Designing a minibinder for the epsilon subunit of archaeal CO dehydrogenase/acetyl-CoA synthase

This site on the epsilon subunit of the archaeal CO dehydrogenase/acetyl-CoA synthase complex mixes nonpolar side chains with acids, amides and exposed backbone. A binder has to cover the greasy parts without burying polar groups unpaired. Every structure and binding effect described here is computed, not measured.

The target: MNDIPLISWRPTMEAGPKKAIPVKPEGVAKIINRAERPSLAIGALIVENDRLIEFVDRLNKAGISIVATAHSIKYTTERVIPAYKAGIVEVTNLLTDPSWEGFDGKGKPDVLLVMAINLDLENATFESLKNYSDVKSICIDRYFMINATYSFPSLTEEIWIEYLERLCEELGV

The starting 72-residue binder: SRERIRGLIDLYQYNVRILRKYLREYGRKRRQYPKNSEKYRFYEEMIEDTRESMRNARERFLERLRRELAKL

Structure prediction before any mutation:
Amino acid sequence: MNDIPLISWRPTMEAGPKKAIPVKPEGVAKIINRAERPSLAIGALIVENDRLIEFVDRLNKAGISIVATAHSIKYTTERVIPAYKAGIVEVTNLLTDPSWEGFDGKGKPDVLLVMAINLDLENATFESLKNYSDVKSICIDRYFMINATYSFPSLTEEIWIEYLERLCEELGV
Amino acid sequence: SRERIRGLIDLYQYNVRILRKYLREYGRKRRQYPKNSEKYRFYEEMIEDTRESMRNARERFLERLRRELAKL
């Protein structure tokens, strides 16, 4: 199996001076393991591949809280995955608000992973977090998102699934 | 500050524009399928979710805007 180049084709325009650092699953796991309150936001595209909700379940078991946006809450509910329900624009407003104390009142996320949300909404989310917050963002979708802090490179679907598998394995789940 | 308030407004307007784009796209895709089909119901759900997202985003934006205005 060939490694994917860390410098990748990008689907969206860069906004602002900092560019996402392309990362491999092992790098993402290191960032997650150093985080105090890692969280994963998922969206409507979770239905794109049957394996995605299984990875969400495994990431949750690694200690990552789940935010289910749009109707993705029905998929977490079906699998008995604990999740908060919130739209991604609402999540962005909360994360950029210094007075917000998180969904459980015990602190806001310091790292936000994002997967399976429409590309324009993902880009807007990453742009907002980059410009208006201290939250580190990680895109774990199959398209490189230059406005994130870190992002998987652009991947074929098959290699993307392997990346997600390696991430879960690195986290011991 | 007034610069932070302007940023909140610009970001909210940008996000709403994107949500409206998806409302139009889902409406168009829904029209491509019979009303009793699974695909038609899927796009109806996407439209409902997008409308709910717009309402919730507006409520959060207005709450935050009010707090920032109170700091002036």

Two binder helices meet the site. The first runs along the target's Tyr132, Ala124, Val89 and Asp120, and the second from its His71 past Glu90 to Asp97.

Round 1 changes binder aspartate 49 to isoleucine. The aspartate, in the second helix, lies against the target's Ala70 and His71 and hydrogen bonds to the His71 backbone. Predicted affinity falls sharply, and the binder cannot be placed reliably. A hydrocarbon side chain cannot make that bond, which probably matters.

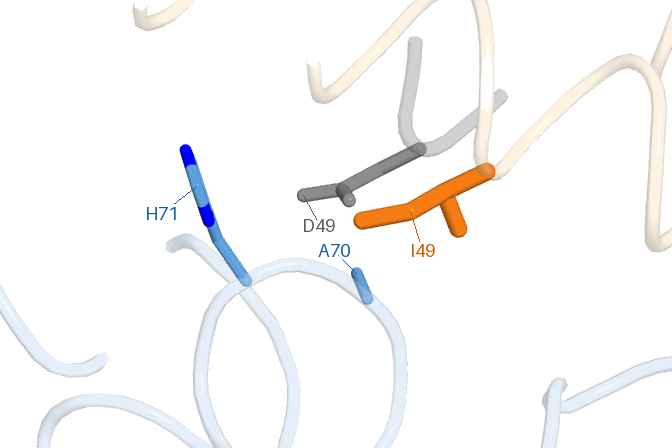
Aspartate 49 to isoleucine beside target Ala70 and His71, with the old side chain gray, the new one orange and target residues blue. Dashes in these pictures mark polar contacts in a single prediction; some don't hold up in repeat predictions, and the text doesn't count them.

Round 2 combines glycine 7 to aspartate, glutamate 45 to aspartate, methionine 46 to asparagine and arginine 60 to methionine. On the target, the first two graze Tyr132 and His71 respectively, the methionine contacts Ala44 and His71, and the arginine contacts Leu94. The modelled interface improves, and this becomes the running best. Asp7 now rests on Tyr132 and Asp45 on His71, while Asn46 only brushes Ala44. Met60 spreads over Glu90, Asn93 and Leu94, plausibly a good fit for a flexible nonpolar chain, though no replacement can take the credit alone.

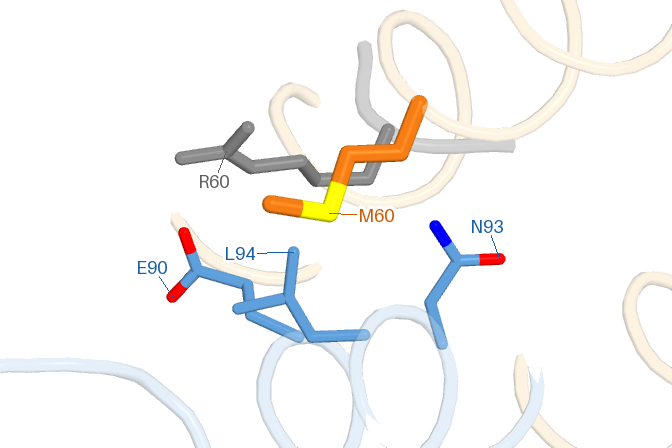
Arginine 60 to methionine, with target Glu90, Asn93 and Leu94.

Round 3 pairs asparagine 15 to isoleucine with arginine 64 to lysine. The asparagine touches target Val89, while the arginine hydrogen bonds to Asn93 and Thr96 and lies against Asp97. The pair comes out behind in the prediction. The binder shifts, putting Ile15 on Ala124, and Lys64 bonds to Thr96 but not Asn93. That thinner network may contribute.

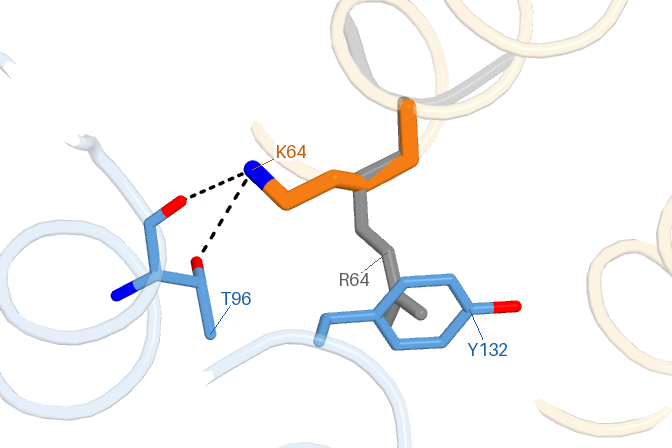
Arginine 64 to lysine near target Thr96 and Tyr132, with the old binder laid onto the new pose.

Round 4 tries aspartate 45 to asparagine, at a contact with target His71. The predicted effect is negative. The pose moves, but Asn45 still touches His71, so the contacts leave the loss unexplained. The negative charge may be useful here.

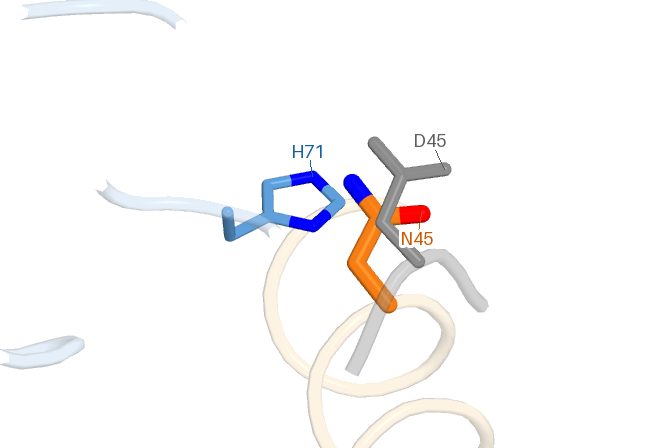
Aspartate 45 to asparagine beside target His71.

Round 5 brings lysine 21 to arginine, aspartate 49 to tyrosine, asparagine 56 to glutamate and methionine 60 to alanine. The old residues supply, in order, a salt bridge to target Asp120, bonds to His71, a bond to Glu90 and cover for Leu94. The modelled interface deteriorates badly, leaving no dependable pose. Losing Asp49 is one suspect, and placing an acid beside Glu90 is another.

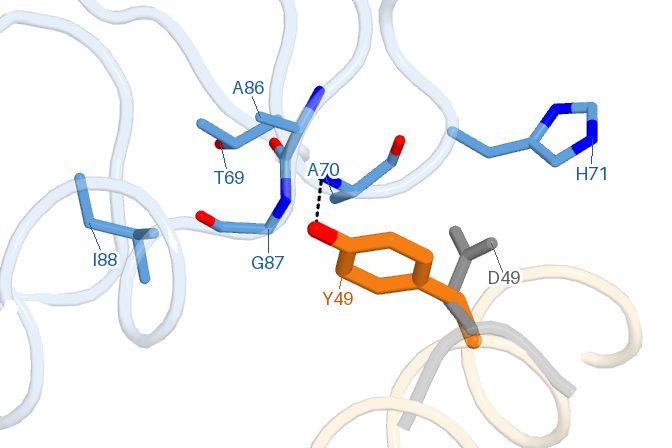
Aspartate 49 to tyrosine among target Thr69, Ala70, His71 and Gly87.

Round 6 changes tyrosine 26 to phenylalanine, removing a hydroxyl from a first-helix residue that hydrogen bonds to target Asn118. This is predicted to be deleterious. Phe26 hardly reaches Asn118, and new bonds elsewhere apparently do not compensate.

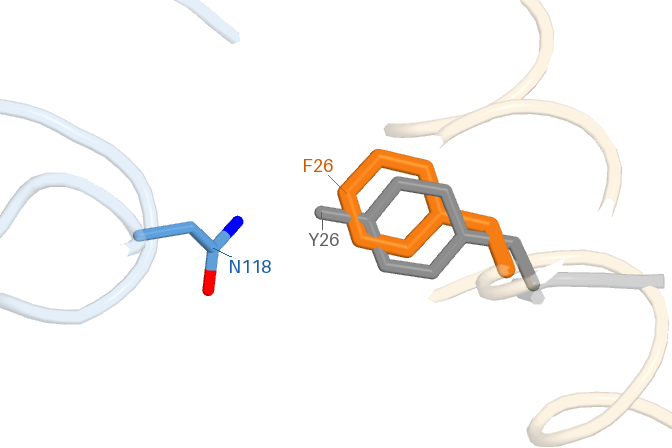
Tyrosine 26 to phenylalanine beside target Asn118.

Round 7 takes asparagine 15 to glutamate, where the first helix meets target Val89. Predicted affinity drops steeply, with no trustworthy placement. In this background, a charge next to a nonpolar residue may be hard to accommodate.

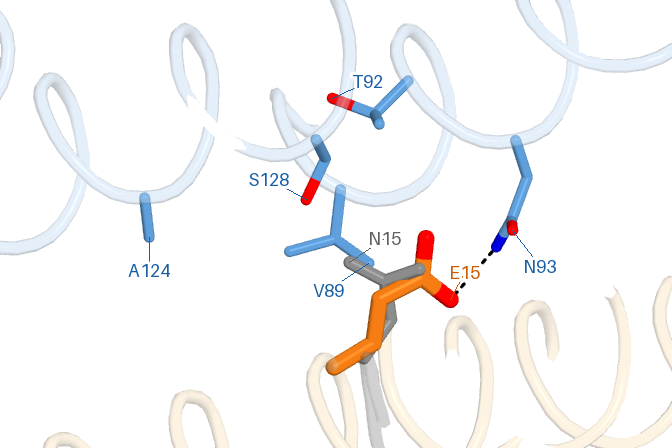
Asparagine 15 to glutamate near target Val89, Thr92 and Asn93.

Round 8 makes the replacements aspartate 7 to glutamate, tyrosine 22 to tryptophan, aspartate 49 to alanine and arginine 67 to valine. The originals engage, in order, the target's Tyr132, its stretch from Asn118 to Leu121, His71, and Asp97 with Ser99. The predicted effect is strongly negative, and the pose is uncertain. Alanine and valine abandon polar links at separate points on the second helix, a likely cost.

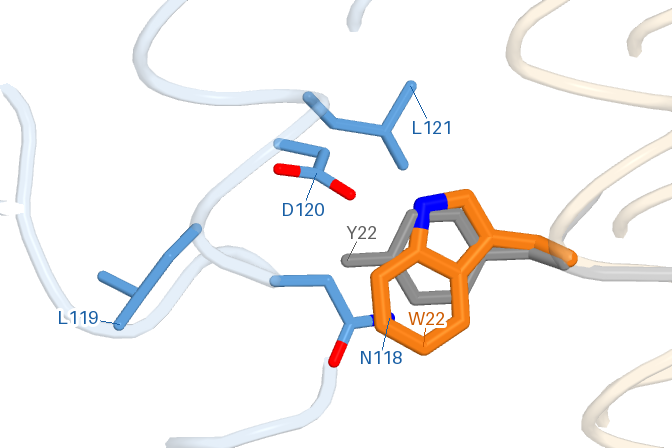
Tyrosine 22 to tryptophan near target Asn118, Asp120 and Leu121, with the variant laid onto the earlier pose.

Round 9 groups leucine 19 to glutamate, tyrosine 22 to leucine, tyrosine 26 to histidine and arginine 64 to lysine. The leucine covers target Val89 and Leu121, the tyrosines bond to Asp120 and Asn118 respectively, and the arginine bonds to Asn93 and Thr96. The variant comes out far behind in the prediction, without a credible pose. Charging a hydrophobic contact could be responsible, but the causes cannot be separated.

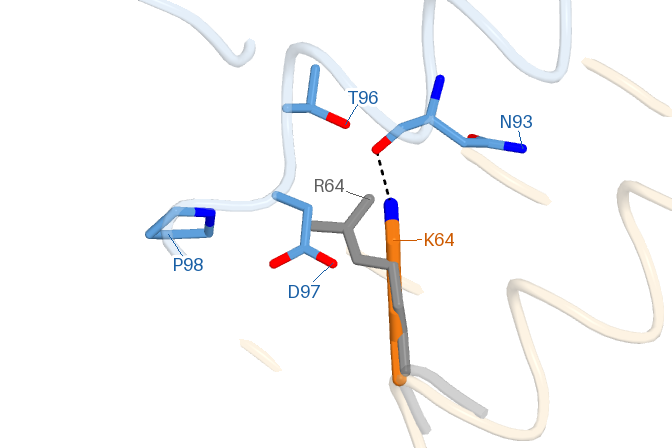
Arginine 64 to lysine near target Asn93, Thr96 and Asp97.

Round 10 joins arginine 4 to phenylalanine with aspartate 7 to alanine. The arginine has no lasting target contact, and the aspartate leans on Tyr132. Predicted affinity falls. Phe4 reaches Tyr132, but Ala7 scarcely does, so one contact may simply be traded for another while binder Tyr14 and Met60 also lose some of theirs.

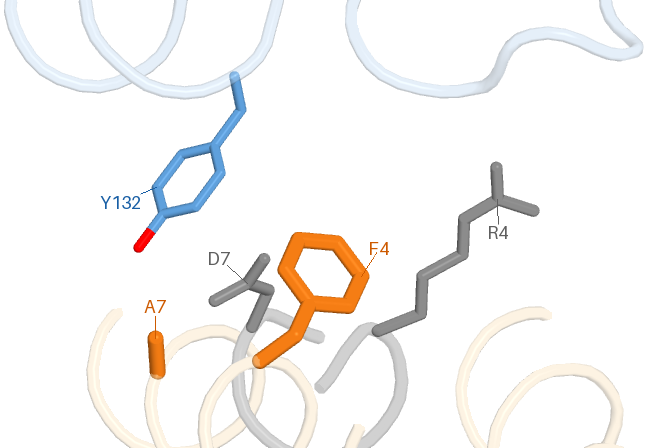
Aspartate 7 to alanine and arginine 4 to phenylalanine beside target Tyr132.

Round 11 applies aspartate 7 to phenylalanine, leucine 11 to aspartate, tyrosine 14 to asparagine and arginine 64 to lysine. On the target, the aspartate touches Tyr132, the leucine Thr96, Ser128 and Tyr132, the tyrosine Ala124 and Glu127, and the arginine Asn93, Thr96 and Asp97. The set is predicted to be neutral and is not kept. Phe7 stays on Tyr132, Asp11 bonds to Ser128, Asn14 nearly loses contact, and Lys64 preserves bonds to Asn93 and Thr96. Gains and losses may cancel.

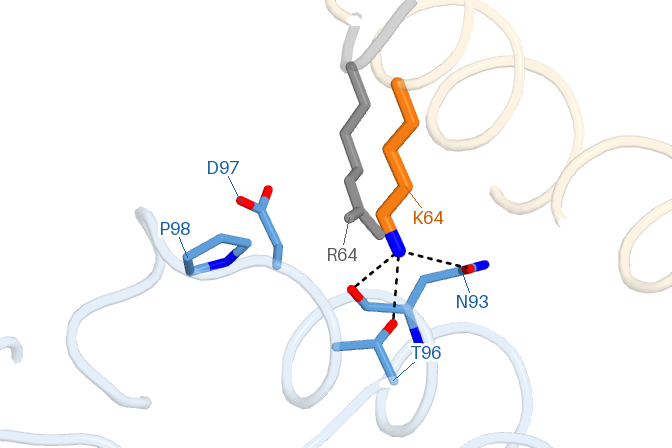
Arginine 64 to lysine, with target Asn93, Thr96, Asp97 and Pro98.

Round 12 tests arginine 64 to asparagine alone, at the same contacts with target Asn93, Thr96 and Asp97. Predicted affinity falls a long way, and no reliable complex emerges. Asparagine probably lacks the reach and positive charge that arginine and lysine share.

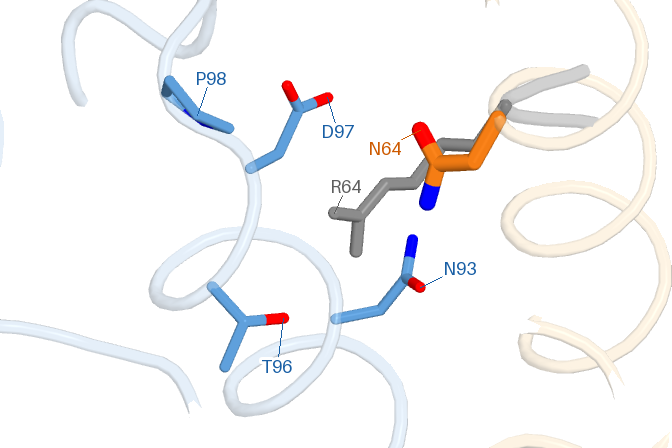
Arginine 64 to asparagine near target Asn93, Thr96 and Asp97, with the variant laid onto the earlier pose.

Round 13 returns methionine 60 to arginine, over target Glu90, Asn93 and Leu94. This is predicted to be highly deleterious, with the binder's position unresolved. Methionine's uncharged chain seems to suit this patch better, although the starting design does dock with arginine, so context matters.

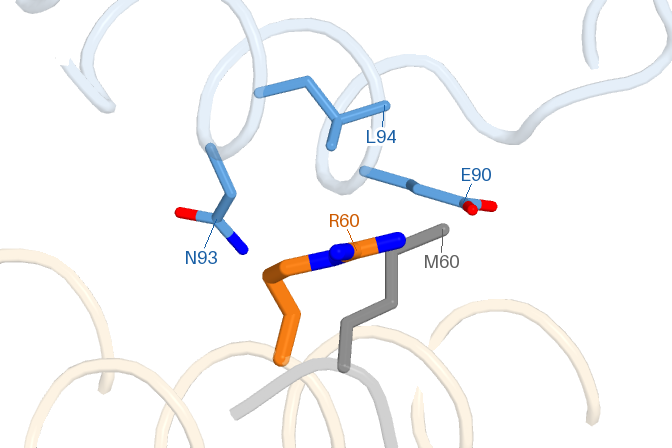
Methionine 60 to arginine, with target Glu90, Asn93 and Leu94.

Round 14 couples asparagine 15 to glutamate with arginine 64 to lysine, altering the contact with target Val89 and the bonds to Asn93 and Thr96. The modelled interface deteriorates severely, and no pose is convincing. Glu15 alone does likewise, so the lysine need not be to blame.

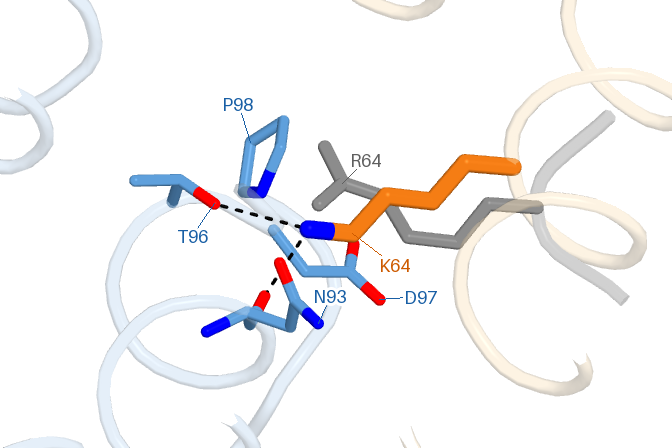
Arginine 64 to lysine beside target Asn93, Thr96 and Asp97.

Round 15 combines asparagine 15 to glutamate with serine 53 to glutamate. The asparagine sits on target Val89, and the serine, in the second helix, grazes Gly87. Predicted affinity rises, and both replacements enter the running best. Glu15 keeps the Val89 contact and bonds to Asn93, while Glu53 hydrogen bonds to the backbone of Ile88, Val89 and Glu90. A carboxylate suits exposed backbone amides, and since Glu15 fares poorly alone, Glu53 probably makes the difference, though it is never tested separately.

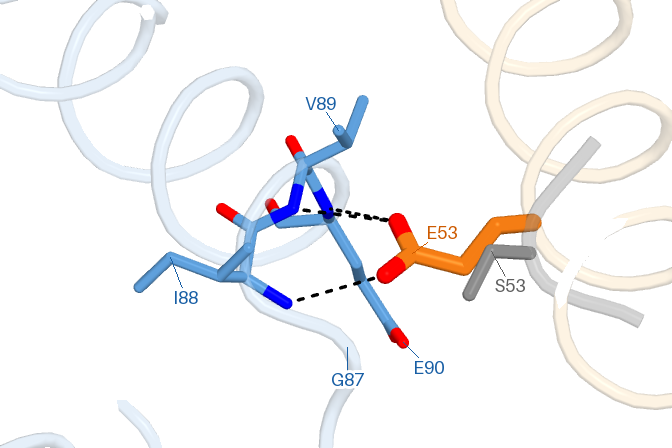
Serine 53 to glutamate beside target Gly87, Ile88, Val89 and Glu90.

Round 16 changes only arginine 4 to phenylalanine, at a position with no persistent target contact. The predicted effect is positive, and the replacement is kept. Phe4 settles on Thr96 and Tyr132, and the binder shifts. Asp7 now bonds to Tyr132, Asp49 forms a salt bridge with Lys74 and Thr50 bonds to His71, while Glu15 loses its bond to Asn93. The contrast with round 10 may reflect keeping Asp7, or the glutamates added since.

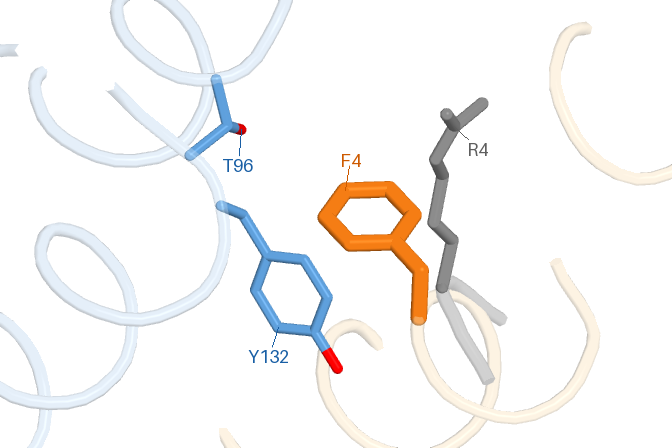
Arginine 4 to phenylalanine near target Thr96 and Tyr132, with the old binder laid onto the new pose.

This design is the best overall, far ahead of the start in the prediction and with a confidently modelled interface. It carries Phe4, Asp7, Glu15, Asp45, Asn46, Glu53 and Met60.

Its sequence: SREFIRDLIDLYQYEVRILRKYLREYGRKRRQYPKNSEKYRFYEDNIEDTREEMRNAREMFLERLRRELAKL

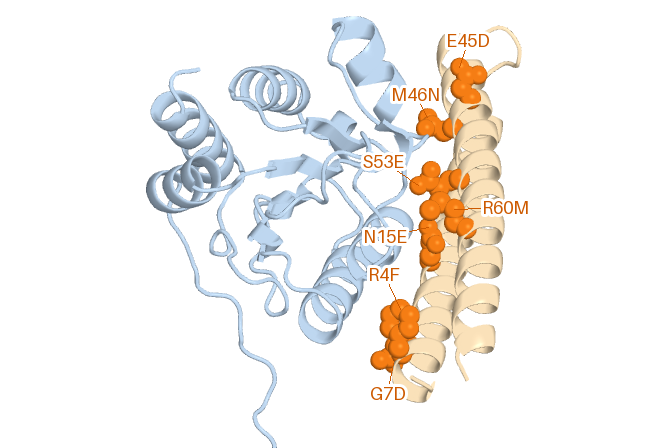
The final complex, with the target pale blue, the binder pale orange and side chains that differ from the start as orange spheres.

The predictions favor an aromatic ring at binder position 4 against target Thr96 and Tyr132, with Asp7 bonding alongside. Binder Leu11 and Tyr14 cover the surface around target Ala124, though neither appears indispensable. On the second helix, the predictions favor aspartates at 45 and 49 near target His71, methionine at 60 over Leu94, and a long basic residue at 64, preferably arginine, bonding to Asn93 and Thr96. Binder Arg67 adds a salt bridge to target Asp97.

Glu15 is favored only together with Glu53, and both deserve caution, since in the final pose Glu15 lies near the like-charged target Glu90 and Glu53 rests on Ala70 instead of making its earlier backbone bonds. The predictions argue against nonpolar replacements at 49, a short side chain at 64, arginine at 60 and removing the hydroxyl of binder Tyr26.